Varying a nanobody against a Nitrosopumilus output domain-containing protein

The target is a Nitrosopumilus output domain-containing protein from the TACK group, possibly a single domain of it: MENYTVKRALVAVIIERTLNEFGKAEYREVENRLESEYGIYFTDCLENPEYFKRVIQDIYGNAHKQILEKINDYLGELREQKDYSDFIKILEHTN

The starting binder is this nanobody, numbered sequentially along its chain rather than by an antibody scheme: EVQLVESGGGLVQAGGSLRLSCVASGITSDDLNRAWYRQPPGNERDWVATIIPDIISVADSVKGRFTVSRDNAKNTLYLQMNSLEPEDTATYYCWDLAQEIWGQGTLVTVSS

Predicted structure:
């Protein structure tokens, strides 16, 4: 329980940093779409990877792959932990 | 065998400052992957700050007041807390993200 809450927070930190690097307008649009379409926030993306994936594919098109690469880079050695690797696998899955 | 020890807590008046330390022993990791959490009396632990390679992030409630820094040679993470408010009263915990361990905590009490 506590460990998963910490993992949710880390993923949110990384997502927010990554999206801000790609532009504030798009960052705000992702934030708004997650809330309006799914009722979730960045802190919910670890357990809702499919919703996050749909929103970033919609907003960024093919450039969403660069967002996934940056998220993976920020995770670094931590991506070996199962919760993070499972999250990344879902994001990387093509249709 | 891997341990985190927080220190630097104490009683301080509102508006004051404290610097907390989180010292790691038994770890030989090259990366500093840490987080600060706090637990107000009678409440659950709340996220305060995270530091990983290339990212330092703090919670909105403490942004501009709390700063994170590190001394890799000493395996030490610092939390500089300025402009303290009574609502900052909590036990502050350090968490190692890679080892998934907590320190024992250090109590901060902010009086009005």
């Amino acid at each position: 329980m506590e460990n998963y809450t910490v993992k949710r927070a880390l993923v949110a930190v990384i997502i927010e940093r990554t999206l801000n690097e790609f532009g504030k307008a798009e960052y705000r649009e992702v934030e708004n779409r997650l809330e309006s379409e799914y009722g979730i926030y960045f802190t919910d993306c670890l357990e809702n990877p499919e919703y996050f994936k749909r929103v970033i594919q919609d907003i960024y098109g093919n450039a969403h792959k660069q967002i996934l690469e940056k998220i993976n880079d920020y995770l670094g050695e931590l991506r070996e932990q199962k919760d993070y690797s499972d999250f990344i696998k879902i994001l990387e899955h093509t249709n | 065998e891997v341990q985190l020890v927080e220190s630097g807590g104490g009683l301080v008046q509102a508006g004051g400052s404290l610097r907390l330390s989180c010292v790691a022993s038994g770890i030989t990791s090259d990366d500093l992957n840490r987080a600060w959490y706090r637990q107000p009396p009678g409440n659950e632990r709340d996220w305060v700050a995270t530091i990983i390679p290339d990212i330092i992030s703090v919670a909105d409630s403490v942004k501009g007041r709390f700063t994170v820094s590190r001394d890799n040679a000493k395996n030490t993470l610092y939390l500089q807390m300025n402009s303290l408010e009574p609502e900052d009263t909590a036990t502050y915990y350090c968490w190692d993200l890679a080892q998934e361990i907590w320190g024992q905590g250090t109590l901060v009490t902010v009086s009005s």

Every structure and binding effect described here is a computed prediction, not a measurement.

The first variant carries Leu97Gln in the binder's CDR3. Leu97 rests against the target's Leu10 and Leu78 and has a backbone hydrogen bond with its Gln81. Provided this swap is present, the binder's hold on the target is predicted to tighten. Gln97 keeps the Leu78 contact and the hydrogen bond but lets go of Leu10, while the binder's Thr50 settles against the target's Val13. Glutamine can lay its carbons on a leucine and leave its amide in water, which may suit a partly exposed site. This variant becomes the incumbent, the best design so far and the base for further swaps.

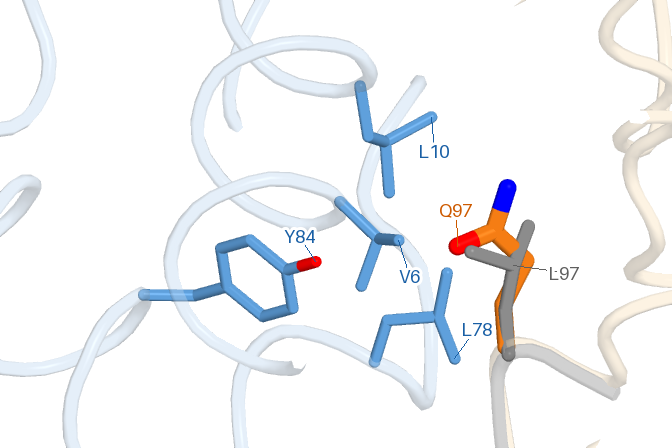
Leu97Gln near the target's Leu10 and Leu78, with the old side chain gray, the new one orange and target residues blue. Here and below, any dashes link polar atoms that lie close in one sampled model; the text counts only contacts that most of the models share.

Next comes Glu100Leu, also in CDR3. Glu100 forms a salt bridge with the target's Lys7 and lies against its Gln81. Predicted binding strength for this variant is far lower than for the incumbent. No reliable bound arrangement emerges. Leucine cannot pair with a positive charge, so the lost salt bridge is the likely cause.

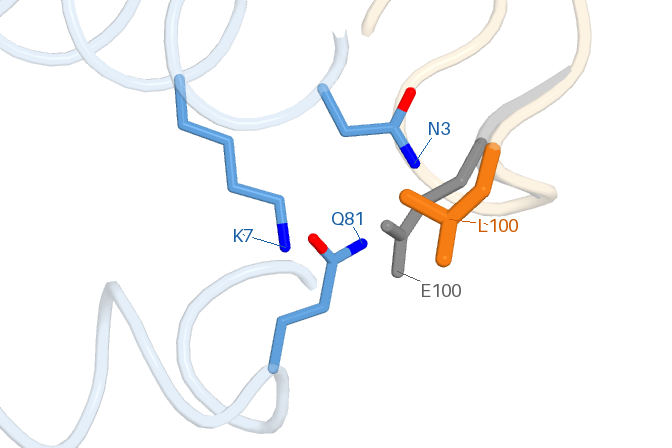
Glu100Leu laid onto the incumbent's pose, with the target's Asn3, Lys7 and Gln81.

Another variant combines Asn33Gln in CDR1 with Thr50Pro and Ile55Val in CDR2. On the target, Asn33 hydrogen-bonds to Glu77 and touches Leu78, Thr50 meets Val13, and Ile55 lies across Ile14, Arg17 and Tyr74. The computed consequence for complex formation is a large loss, with no trustworthy placement of the binder. Glutamine may overreach, proline may distort the backbone and valine may leave a gap, but their effects cannot be separated.

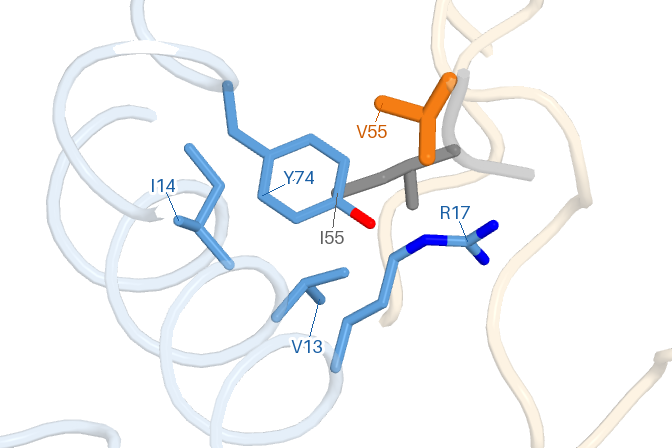
Ile55Val beside the target's Val13, Ile14, Arg17 and Tyr74.

Trp95Gly changes a CDR3 residue whose ring sits against the target's Val6. This variant, set against the incumbent, is predicted to be a much weaker binder. Its position on the target becomes uncertain. Glycine removes the whole side chain, probably uncovering Val6 and leaving a hollow among the binder's own residues.

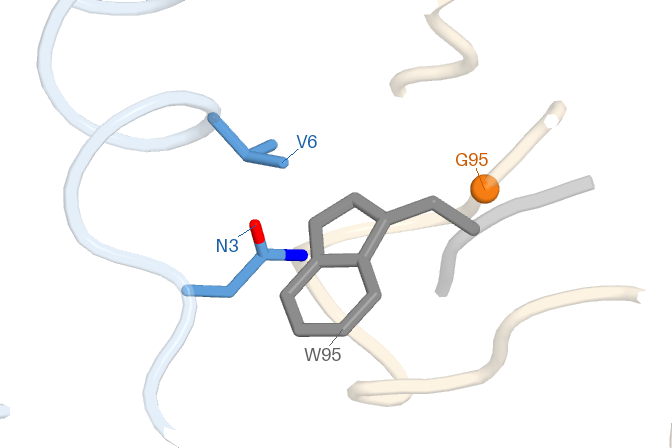
Trp95Gly with the target's Asn3 and Val6.

In CDR2, Asp54Ser replaces a residue that touches the target's Tyr74 and has a backbone hydrogen bond with its Arg17. With serine here, the binder's hold is expected to loosen greatly, and no dependable complex is found. A backbone bond does not in itself require aspartate, so the side chain may matter for shaping the loop or for its negative charge near Arg17.

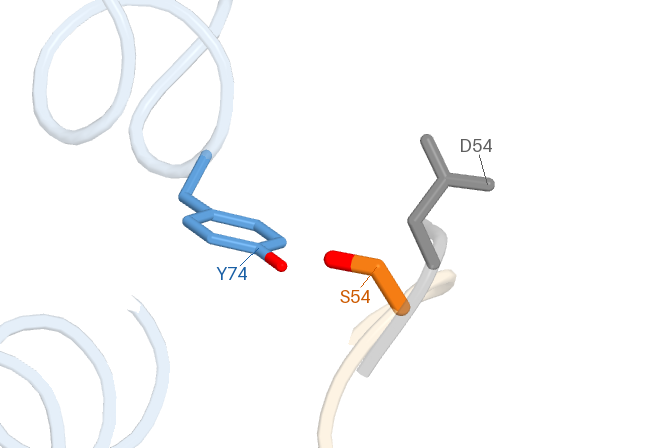
Asp54Ser next to the target's Tyr74.

Ile52Tyr and Ile55Leu in CDR2 come together with Glu100Asp in CDR3. Ile52 contacts the target's Leu10 and Ile14, Ile55 its Ile14, Arg17 and Tyr74, and Glu100 its Lys7 and Gln81. Modelled binding strength seems far below the incumbent's, and the binder finds no convincing seat. Aspartate keeps the charge but may be too short for Lys7, and tyrosine adds considerable bulk. No single swap can be blamed from this variant alone.

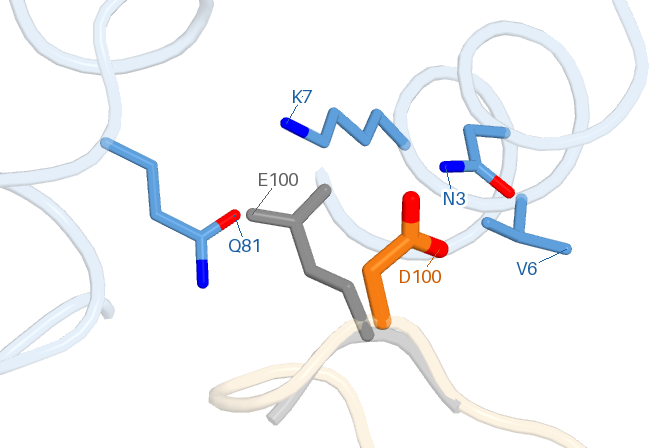
Glu100Asp laid onto the incumbent's pose, near the target's Lys7 and Gln81.

Ile55Asn alters only the CDR2 residue spanning the target's Ile14, Arg17 and Tyr74. For complex formation, the prediction is a heavy loss. The binding geometry is left unresolved. An isoleucine, a tyrosine ring and the carbon stem of an arginine make a largely greasy patch, which a short polar amide presumably covers poorly.

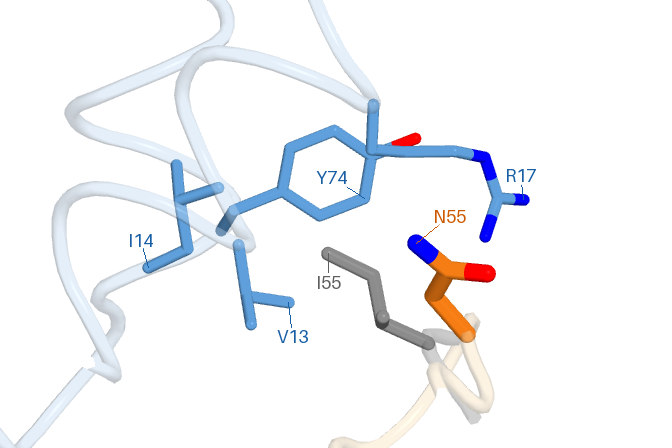
Ile55Asn laid onto the incumbent's pose, with the target's Val13, Ile14, Arg17 and Tyr74.

Trp95Gln returns to the CDR3 tryptophan that covers the target's Val6. Compared with the incumbent, this variant is computed to bind far more weakly, and it cannot be placed with confidence. Glutamine does not stand in for the ring any more than glycine does, which suggests a need for a broad hydrophobic surface.

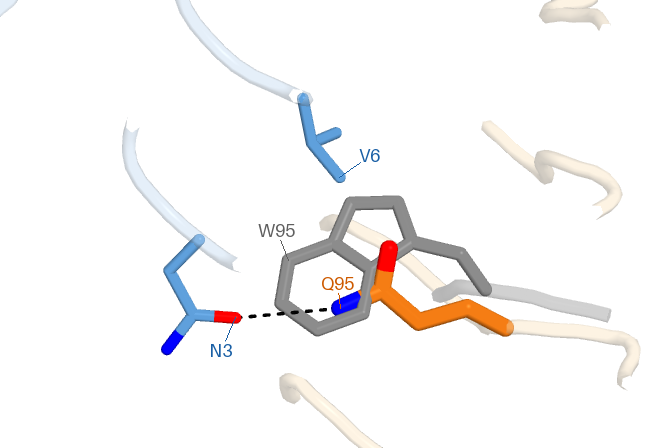
Trp95Gln with the target's Asn3 and Val6.

Asp31Asn neutralizes a CDR1 residue that has no lasting contact with the target in the incumbent. Provided the asparagine is present, the predicted hold loosens sharply. Asn31 only grazes the target's Glu77. Removing a negative charge near a glutamate might seem helpful, and the contacts do not explain the loss.

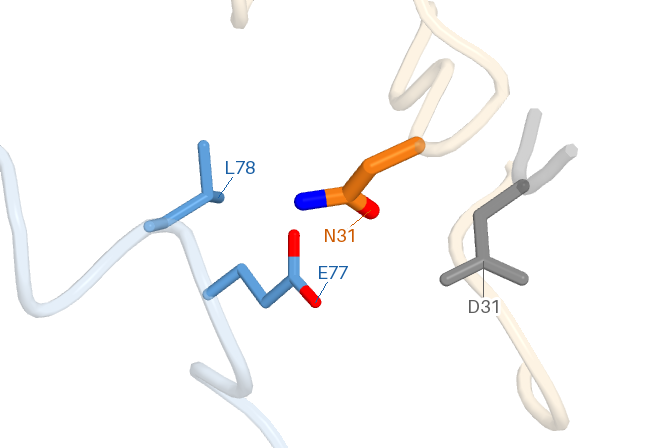
Asp31Asn near the target's Glu77 and Leu78.

The next variant joins Ile56Leu in CDR2 with Ala98Leu and Glu100Ile in CDR3. Ile56 just brushes the target's Arg17, Ala98 lightly touches its Glu77, Leu78 and Gln81, and Glu100 pairs with its Lys7. Predicted binding strength falls far short of the incumbent's, with no credible docking. Losing the charge at position 100 could be enough, as with Glu100Leu, so little can be said about the other two swaps.

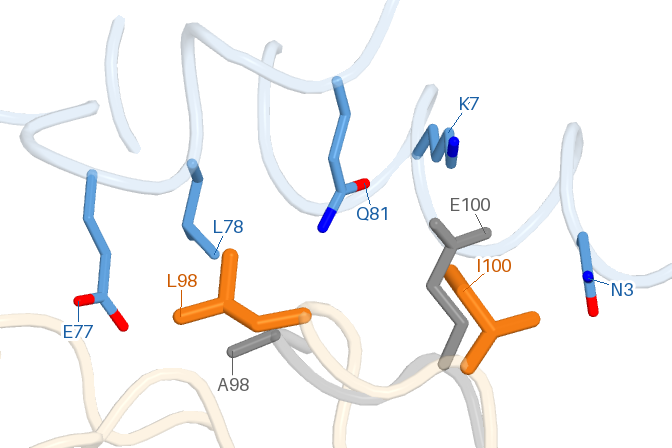
Glu100Ile and Ala98Leu laid onto the incumbent's pose, with the target's Lys7, Glu77, Leu78 and Gln81.

Asp31Asn now accompanies the CDR2 swaps Asp54Trp and Ile56Asp. Asp31 makes no regular contact, Asp54 engages the target's Arg17 and Tyr74, and Ile56 skims Arg17. The modelled effect on complex formation is a large loss, and no well-defined complex appears. Asp31Asn is already costly alone, so the effects of the bulky ring and the relocated charge remain unknown.

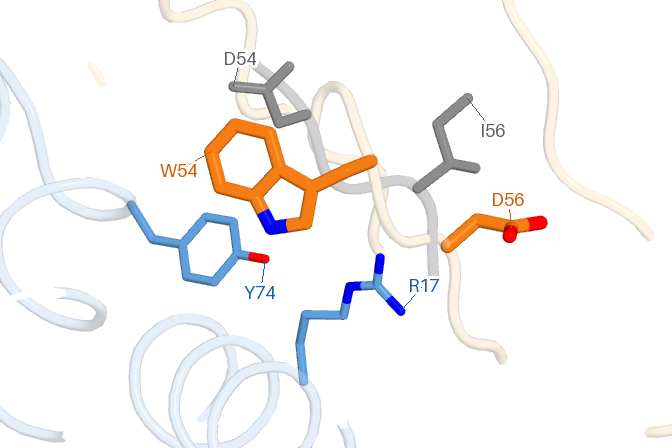
Asp54Trp and Ile56Asp by the target's Arg17 and Tyr74.

Ser57Thr adds a methyl group to a CDR2 residue lying against the target's Val13. Set against the incumbent, the variant is predicted to be a far weaker binder. It has no reliable pose to inspect. Threonine branches close to the backbone and may crowd a spot that fits only a small side chain.

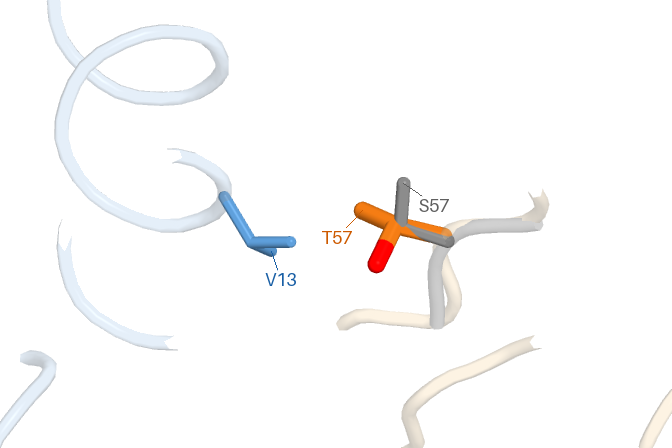
Ser57Thr laid onto the incumbent's pose, beside the target's Val13.

Ile56Arg changes the neighboring CDR2 residue, which only glances off the target's Arg17. With this swap in place, the hold is expected to slacken greatly, and the binder's placement becomes doubtful. So faint a contact explains little. Repulsion from Arg17 is possible, as is a role for isoleucine in supporting the loop.

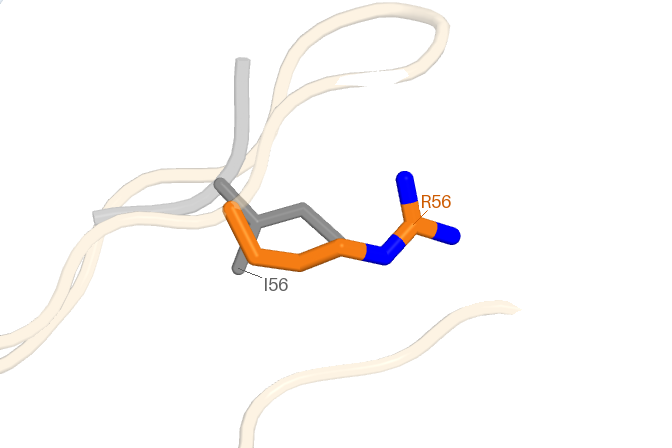
Ile56Arg laid onto the incumbent's pose, with no target residue close enough to be drawn.

Pro53Arg and Ile55Leu in CDR2 are combined with Ala98Lys in CDR3. Pro53 hardly reaches the target's Tyr74, Ile55 covers its Ile14, Arg17 and Tyr74, and Ala98 sits at the fringe of its Glu77, Leu78 and Gln81. Predicted binding strength for this variant is higher than for the incumbent.

Arg53 lies along the target's Asp73 and Tyr74 and hydrogen-bonds to the Asp73 backbone. Leu55 keeps the isoleucine's partners and adds Val13. Lys98 forms a salt bridge with Glu77 and a backbone hydrogen bond with Gln81. The backbone bond to the target's Arg17 passes from the binder's Asp54 to Ile56, and Gln97 reaches the target's Leu10, while the binder's Asn33 and Trp47 leave the target's Leu78 and Ala9, respectively. Long positive side chains plausibly suit this acidic stretch of helix, though no swap can take the credit alone. All three are carried forward with Gln97 in the new incumbent.

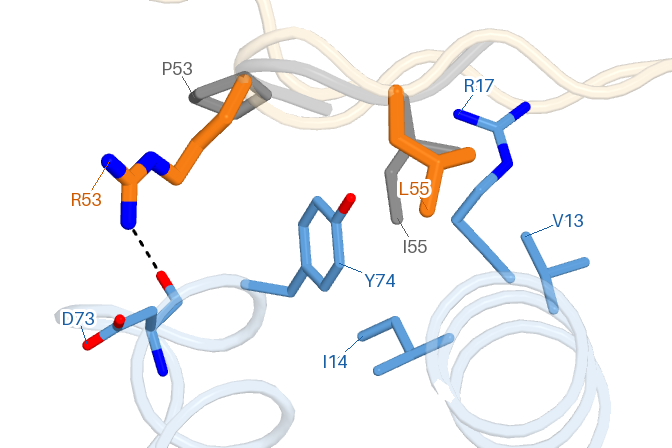
Ile55Leu and Pro53Arg with the target's Val13, Ile14, Arg17, Asp73 and Tyr74.

Ile52Tyr and Ser57Ala in CDR2 are then tried with Gln97Asp in CDR3. Ile52 rests on the target's Leu10, Ser57 now only brushes its Val13, and Gln97 engages its Leu10, Leu78 and Gln81. The computed consequence for complex formation is a loss.

The binder shifts on the target. Tyr52 contacts Leu10, Leu75 and Leu78 and hydrogen-bonds to the Leu75 backbone, Ala57 meets Ala9, and Asp97 moves to Val6 and Lys7, forming a salt bridge with the lysine. The binder's Asp31 and Asn33 also gain contacts. However, its Arg53 no longer lies against the target's Asp73 and Tyr74, and its Trp47 leaves Val13. The new contacts apparently do not repay those given up.

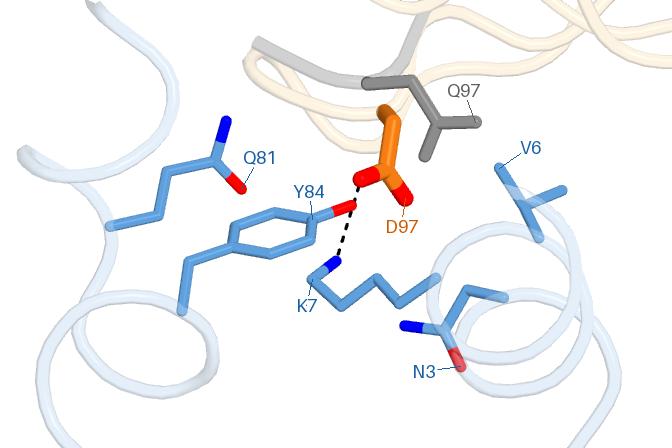
Gln97Asp with the old binder laid onto the new pose, near the target's Val6, Lys7 and Gln81.

Ser29Leu in CDR1 is combined with Ile52Tyr and Gln97Asp. Ser29 grazes the target's Glu77, Ile52 sits on its Leu10, and Gln97 meets its Leu10, Leu78 and Gln81. This variant, set against the incumbent, is predicted to bind much more weakly. Leu29 finds no steady partner, and the binder shifts again, with Tyr52 and Asp97 making the same contacts as in the previous variant. The binder's Trp47 trades the target's Val13 for Thr5 and Val6, and Arg53 again loses its packing, which points to a shared swap as the source of the displacement.

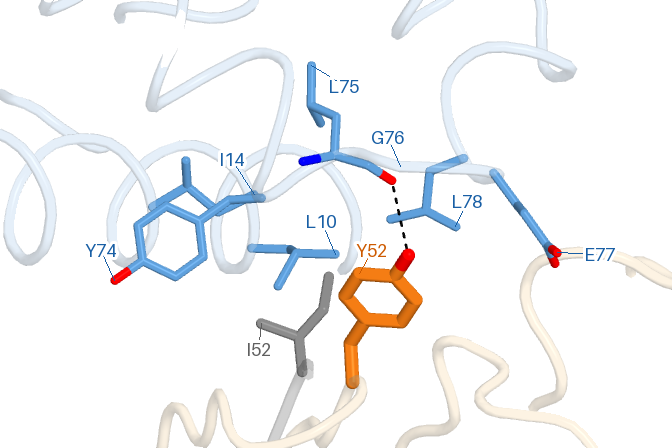
Ile52Tyr among the target's Leu10, Tyr74, Leu75 and Leu78.

Ile52Tyr is also tried alone, replacing the CDR2 isoleucine that rests on the target's Leu10. Provided the tyrosine is present, the modelled hold loosens greatly. The ring contacts the target's Leu10, Leu75 and Leu78 and hydrogen-bonds to the backbone of Tyr74 and Leu75. The binder's Tyr37 and Trp47 find new partners near the start of the target chain, but Trp47 leaves Val13 and Arg53 comes off Asp73 and Tyr74. Tyrosine is thus enough to cause these recurring losses, probably by wedging its bulk between the partners. A residue can gain contacts while the design as a whole suffers.

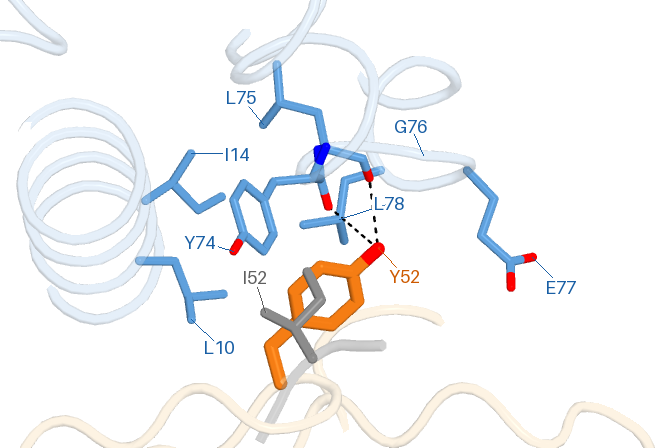
Ile52Tyr with the target's Leu10, Ile14, Tyr74, Leu75 and Leu78.

The best design overall carries Pro53Arg, Ile55Leu, Leu97Gln and Ala98Lys. It is predicted to bind far better than the starting nanobody, with a confidently modelled interface, and its sequence is: EVQLVESGGGLVQAGGSLRLSCVASGITSDDLNRAWYRQPPGNERDWVATIIRDLISVADSVKGRFTVSRDNAKNTLYLQMNSLEPEDTATYYCWDQKQEIWGQGTLVTVSS

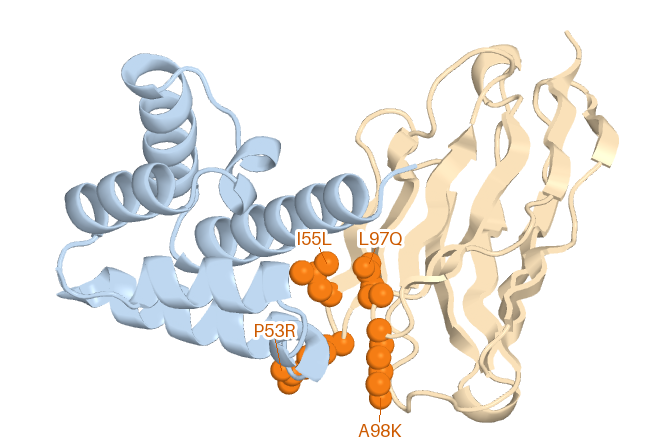
The whole final complex, with the target pale blue, the binder pale orange and side chains that differ from the start as orange spheres.

For this target, the predictions favor a hydrophobic center fitted closely to its helices. The binder's Trp95, with framework residues Tyr37 and Trp102, covers the target's Val6, and framework Trp47 meets Val13. Position 52 suits a compact aliphatic side chain on the target's Leu10, and position 55 a leucine or isoleucine across its Ile14, Arg17 and Tyr74.

Around that center, the predictions favor long polar side chains: Glu100 for the target's Lys7, Gln97 beside its Leu78 and Gln81, and, on the evidence of a combined variant, Arg53 at its Asp73 and Lys98 at its Glu77. They disfavor tyrosine at binder position 52, a short polar residue at 55, threonine at 57, loss of the ring at 95 and loss of the charge at 100. They also favor leaving the binder's Asp31, Asp54 and Ile56 alone, since even residues with little side-chain contact can be costly to swap.